The target was a bacterial four helix bundle protein.

Target sequence: MDFEQLDVWKRSARLSAELYRHFADSRDFGFKDQITRSGLSVPSNIAEGMARLTIRDRTKFLYIAKGSCAELRTQVYIGMEIGYIEREKGNLWVVETKNIAAMLTGLIRKQSDFG

Starting minibinder sequence: SKEEEKELEELLEEALEVIEKIRKKFKKGDFDVADEAEEAQEIIQEILERFPKYFDEDSGEYAALMYADPDDEDNLELLYEAVKHLLKKLRKRQ

This is the structural model for those sequences.
Amino acid sequence: MDFEQLDVWKRSARLSAELYRHFADSRDFGFKDQITRSGLSVPSNIAEGMARLTIRDRTKFLYIAKGSCAELRTQVYIGMEIGYIEREKGNLWVVETKNIAAMLTGLIRKQSDFG
Amino acid sequence: SKEEEKELEELLEEALEVIEKIRKKFKKGDFDVADEAEEAQEIIQEILERFPKYFDEDSGEYAALMYADPDDEDNLELLYEAVKHLLKKLRKRQ
Repeated sequence: MDFEQLDVWKRSARLSAELYRHFADSRDFGFKDQITRSGLSVPSNIAEGMARLTIRDRTKFLYIAKGSCAELRTQVYIGMEIGYIEREKGNLWVVETKNIAAMLTGLIRKQSDFG
Repeated sequence: SKEEEKELEELLEEALEVIEKIRKKFKKGDFDVADEAEEAQEIIQEILERFPKYFDEDSGEYAALMYADPDDEDNLELLYEAVKHLLKKLRKRQ
């Protein structure tokens, strides 16, 4: 299955790119590095999971992608609080991370094939 | 062995009881589940350590036991489904 066909991959990849563009000129290198790394990890782990042969390996990476998504959502909340992210944009990103997490859960359930 | 299967069944039932308690809390909007999540993880760890031959290590059920954190609402649903399925499979062998 080509991961490029997955809506969850497309949306997480788009979100990752938005984060990189948003923080391109940020002078807080630590925050920038962490939030862009968390965002990039989501589509990266989806892609790696879908390349794996076993259900265990595929879902392992999808579980990791979910964790990165939660980490990203936390960093978006913090970014809004400290003024690095406008509240309107930040709220849209929070909703998108929740949507992506829900899509990842559905994908894990599908791949897991519980009997 | 039959004794091992019975003990595994009892631990799976214990895990399911704790998971169901967490699940009910989440459905009521109560996310204070740290103690219950720790208990579920301890039971699951014991299952994985003592009964490895009863699992297909490449399966989705095994992955859920290994990677689904019970204090995460979505992961808990996956874990719930996995434990129920394992218990159902074990009971069919009897």

All structures and binding outcomes described here were predicted by a computational model rather than measured.

The first variant combined the binder mutations G60L, N75D and L78F. Gly60 had only grazed the target, Asn75 had rested on target Tyr63 and hydrogen-bonded to Lys66, and Leu78 had lain against target Tyr63, Thr105, Ile108 and Arg109. Together the mutations were expected to enhance affinity, and this variant became the running best.

Leu60 in helix 3 now met target Phe114, as did Phe78 in helix 4, which also touched target Ile108 and Arg109. Asp75 formed a salt bridge with target Lys66 and hydrogen bonds with Tyr63 and Thr105. In a binder loop, Glu57 gained a salt bridge to target Arg56. Nonpolar burial and charge pairing may both have helped, though no single mutation could be credited.

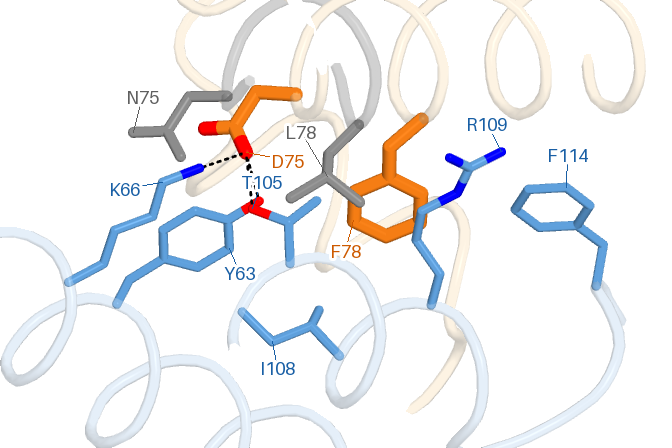
L78F and N75D (old side chains gray, new ones orange) with target Tyr63, Lys66, Ile108, Arg109 and Phe114 (blue). Only one of the repeated predictions is pictured each time, with dashes for its possible hydrogen bonds; only those that persist from model to model count as bonds in the text.

Next came E61L in helix 3, where Glu61 had touched target Phe114 and hydrogen-bonded to the backbone of Gly115. This was expected to reduce affinity relative to the running best. Leucine kept the Phe114 contact, but its side chain cannot form hydrogen bonds, which probably explained the loss.

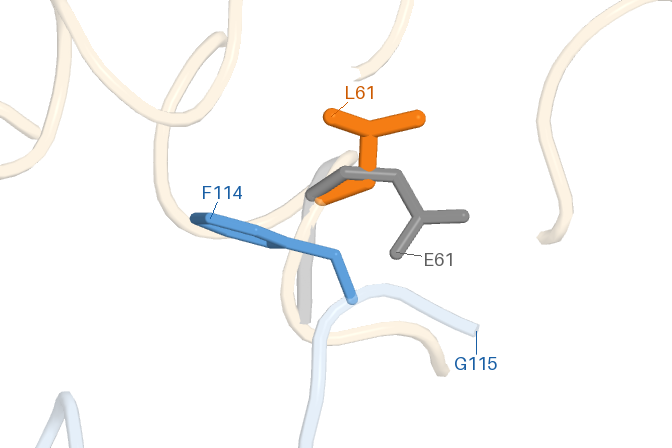
E61L beside target Phe114 and Gly115.

F78I replaced the ring lying against target Ile108, Arg109 and Phe114. A large reduction in affinity was expected. The binder could no longer be placed reliably, so its new contacts were unknown. Isoleucine is also hydrophobic, but being shorter and branched near the backbone, it may have been unable to fill the same space.

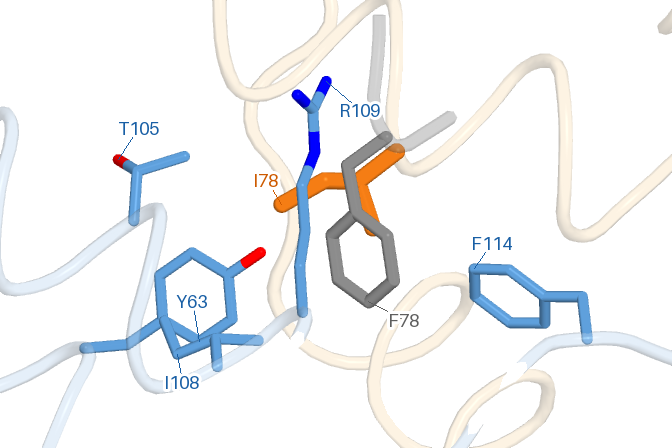
F78I near target Ile108, Arg109 and Phe114.

In helix 4, E81D shortened a side chain that had formed a salt bridge with target Arg109 and touched Phe114. The mutation was expected to enhance affinity and was carried forward. Asp81 preserved both interactions, while binder Leu60 gained contacts with target Arg109 and Asp113. Perhaps the shorter acid held the arginine in a position that allowed closer packing nearby.

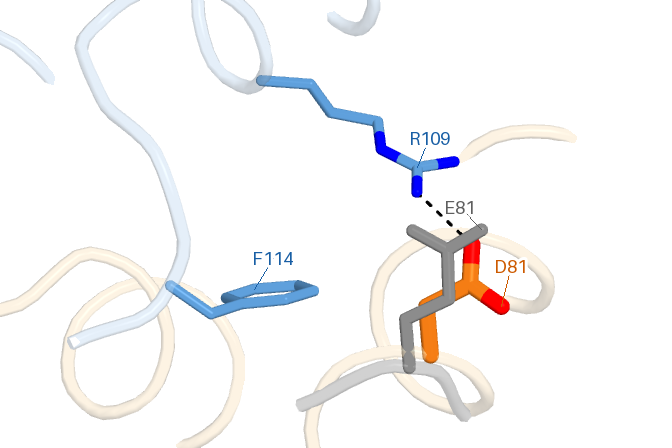
E81D with target Arg109 and Phe114.

D74E, D75E and K89E were then made together in helix 4. Asp74 had touched target Ala102 and Thr105, Asp75 had bonded with target Tyr63, Lys66 and Thr105, and Lys89 had only brushed target Gly115. The variant was expected to reduce affinity sharply, and it gave no dependable complex. Longer acids may have overshot their partners, but the effects of the three mutations could not be separated.

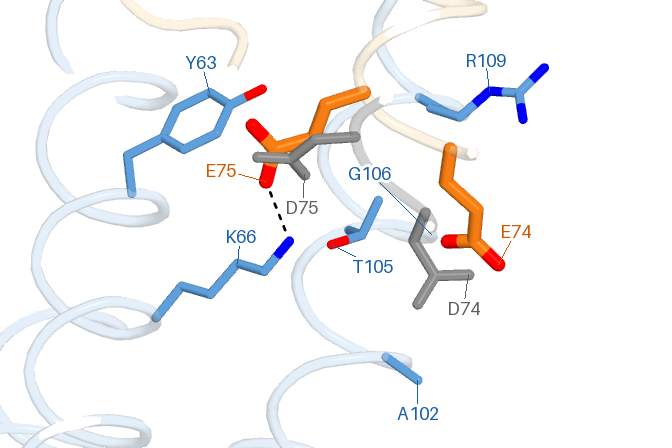
D75E and D74E near target Tyr63, Lys66, Ala102 and Thr105.

Another variant paired L60F with E61D. Leu60 had sat against target Arg109, Asp113 and Phe114, and Glu61 had reached target Phe114 and Gly115. Expected affinity fell far below that of the running best. The arrangement of the two chains was uncertain, leaving crowding by the new ring and the shorter reach of aspartate as possible causes.

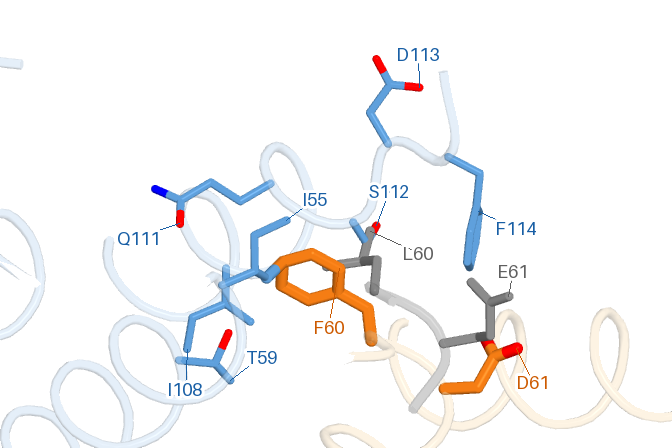
L60F and E61D among target Ile55, Ser112, Asp113 and Phe114.

E61D was also tried alone, shortening the side chain that had touched target Phe114 and bonded to the Gly115 backbone. It was expected to reduce affinity. Asp61 made no steady contact with the target, and binder Leu60 lost its hold on target Asp113 and Phe114. Charge alone was apparently insufficient without glutamate's length. The steeper drop in the paired variant suggested that L60F had added a penalty there.

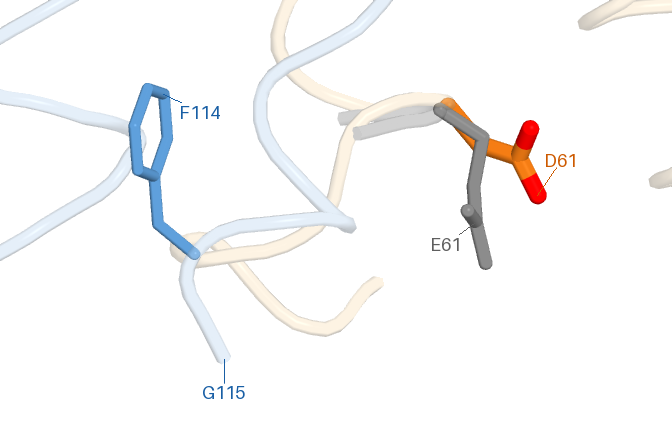
E61D beside target Phe114 and Gly115.

D75S removed the carboxylate that had paired with target Lys66 and hydrogen-bonded to Tyr63 and Thr105. Reduced affinity was expected for this variant. Serine kept the interactions with target Tyr63 but reached neither of the other partners, suggesting that a small neutral hydroxyl could do only part of aspartate's job.

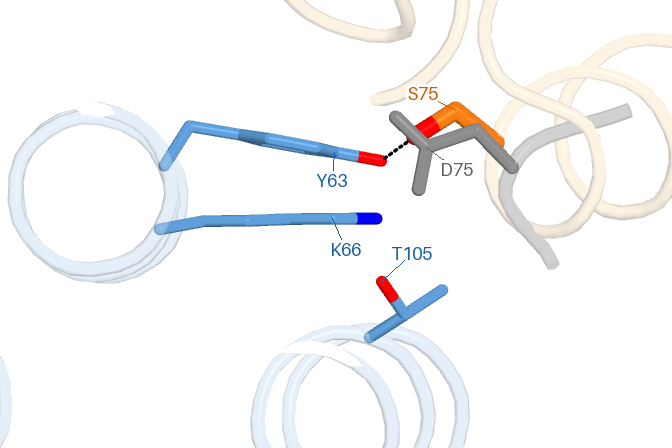
D75S with target Tyr63, Lys66 and Thr105.

The next variant carried E57R in the loop and E77Y in helix 4. Glu57 had formed a salt bridge with target Arg56, whereas Glu77 had scarcely reached target Arg109. The pair was expected to reduce affinity greatly, and no clear binding mode emerged. Repulsion between binder Arg57 and target Arg56 was a plausible cause, although the tyrosine could also have contributed.

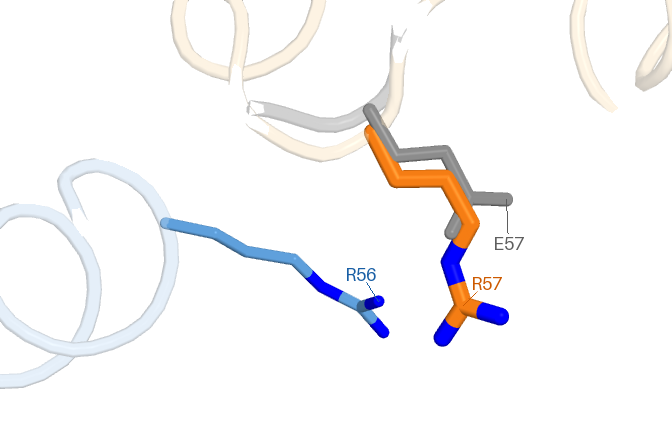
E57R next to target Arg56.

F78Q put a polar amide where the ring had met target Ile108, Arg109 and Phe114. A steep reduction in affinity was expected. With the binder's position unresolved, the reason could only be inferred: glutamine probably offered too little nonpolar surface for this patch.

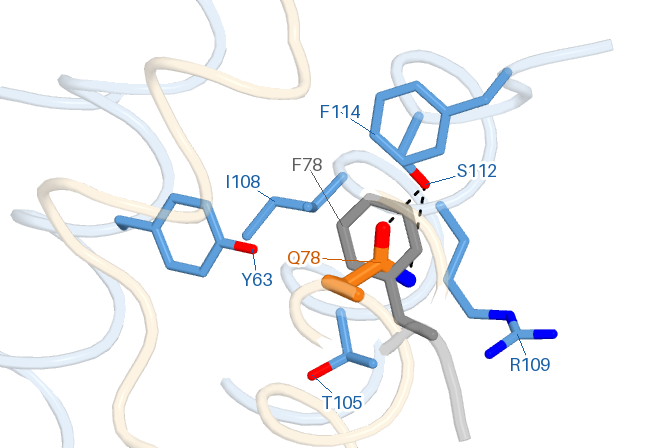
F78Q among target Tyr63, Ile108, Arg109 and Phe114.

E61S and F78A together trimmed two side chains that had touched target Phe114. Glu61 had also bonded to target Gly115, and Phe78 had covered target Ile108 and Arg109. This variant was expected to reduce affinity severely. It yielded no trustworthy complex, perhaps because such small residues left both patches uncovered.

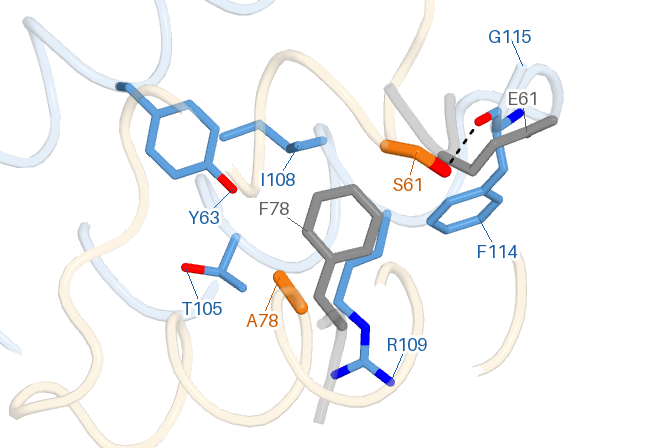
F78A and E61S near target Ile108, Arg109, Phe114 and Gly115.

L60A cut back the helix 3 side chain that had leaned on target Arg109, Asp113 and Phe114. Expected affinity was greatly reduced. Ala60 touched target Ser112 and Phe114 but missed Arg109 and Asp113, and binder Asp58 lost its hydrogen bonds to the backbone of target Ile55 and Arg56. Leucine's bulk seemed to support both the local packing and the seating of the neighboring loop.

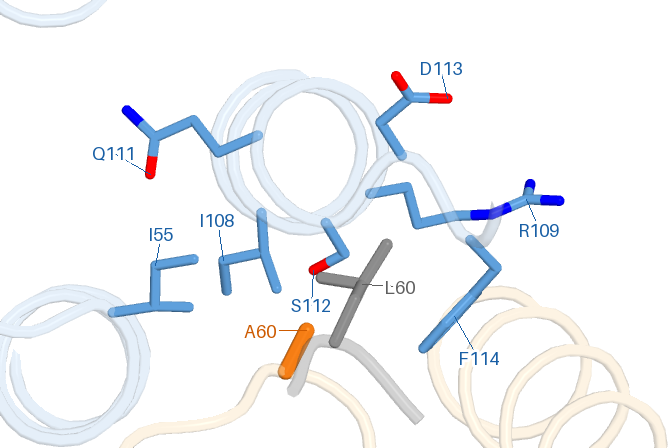
L60A with target Arg109, Ser112, Asp113 and Phe114.

With F78M, a flexible, sulfur-containing chain replaced the ring facing target Ile108, Arg109 and Phe114. The mutation was expected to reduce affinity by a wide margin. No reliable placement was found, and it appeared that a hydrophobic chain of similar size could not stand in for a flat, rigid ring.

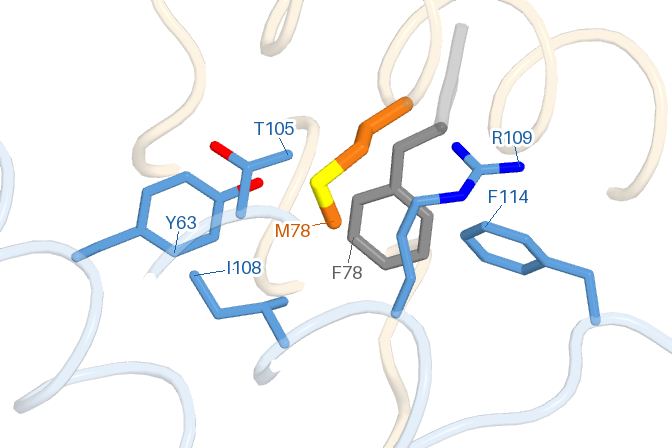
F78M beside target Ile108, Arg109 and Phe114.

F78Y added a hydroxyl to that same ring, amid target Ile108, Arg109 and Phe114. A large reduction in affinity was expected, and the modelled complex was too uncertain to show why. The hydroxyl may have clashed or been buried without a partner. Aromatic character alone did not seem to be enough.

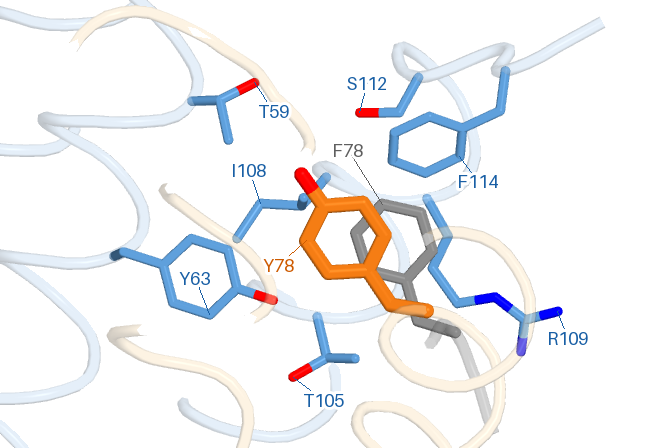
F78Y among target Tyr63, Ile108, Arg109, Ser112 and Phe114.

In the loop, D58G removed a side chain that had touched target Thr54 and Ile55 and hydrogen-bonded to the backbone of Ile55 and Arg56. Affinity was expected to stay about the same, and the mutation was not kept. Gly58 only skimmed target Ile55, and binder Leu60 lost contact with target Asp113. The contacts did not explain why these losses cost so little.

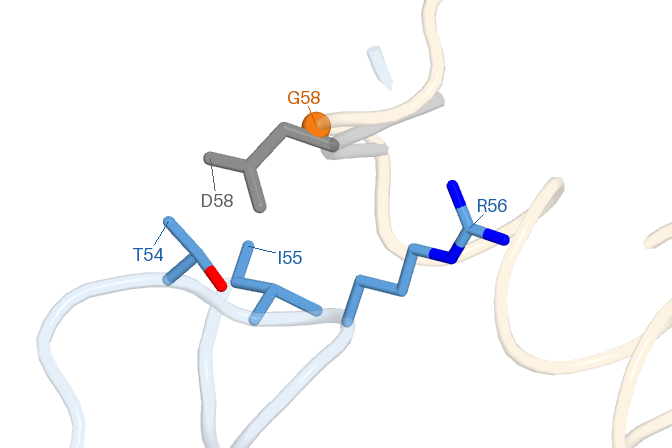
D58G near target Thr54, Ile55 and Arg56.

Y67H in helix 3 was combined with H85Y in helix 4. Tyr67 had lain across target Thr59, Lys60 and Tyr63, while His85 had touched target Phe114 and hydrogen-bonded to the Gly115 backbone. The variant was expected to enhance affinity and became the running best. His67 retained target Thr59 and Tyr63, and Tyr85 rested against target Phe114 and Gly115 without the hydrogen bond. The larger ring at position 85 may have covered the target's C-terminus better, but neither mutation was tested alone.

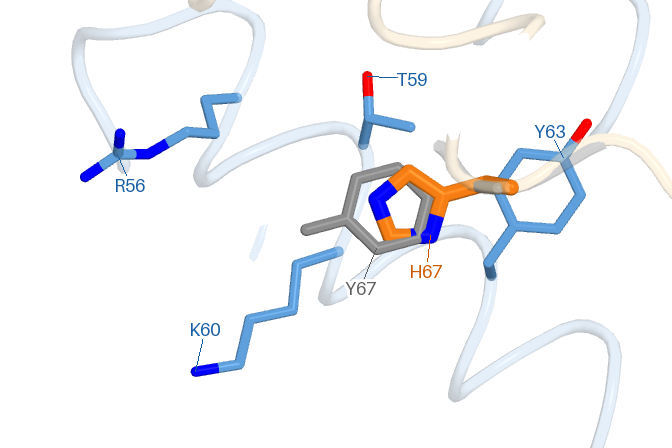
Y67H with target Arg56, Thr59, Lys60 and Tyr63.

That variant was the best overall. It carried G60L, Y67H, N75D, L78F, E81D and H85Y, had a confidently predicted interface, and was expected to have greatly enhanced affinity over the starting design.

Final sequence: SKEEEKELEELLEEALEVIEKIRKKFKKGDFDVADEAEEAQEIIQEILERFPKYFDEDSLEYAALMHADPDDEDDLEFLYDAVKYLLKKLRKRQ

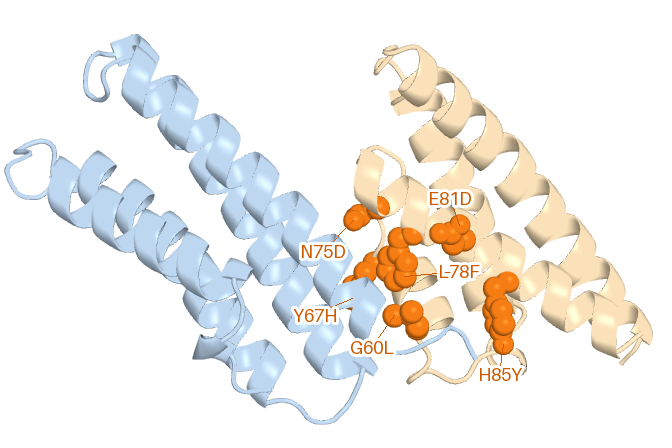
The final complex, with the target pale blue, the binder pale orange and side chains that differ from the start as orange spheres.

The predictions favored a binder that surrounded target Phe114 and covered the nearby Ile108 and Arg109. Binder position 78 was especially demanding: it called for phenylalanine, with isoleucine, methionine, glutamine and even tyrosine all faring far worse. Position 60 favored leucine over alanine, and probably over phenylalanine. Tyr85, beside target Phe114, and His67, beside target Tyr63, were favored as a pair.

Around this nonpolar center, the predictions favored acids of particular lengths: glutamate at binder position 61 to reach the backbone of target Gly115, aspartate at 75 to link target Tyr63, Lys66 and Thr105, and aspartate at 81 to pair with target Arg109. Binder Asp58, despite its hydrogen bonds, appeared dispensable. The changes to avoid were replacing Phe78, shrinking Leu60, shortening Glu61 and removing the carboxylate at 61 or 75. On the weaker evidence of combined mutations, the predictions also disfavored longer acids at binder positions 74 and 75 and a positive charge facing target Arg56.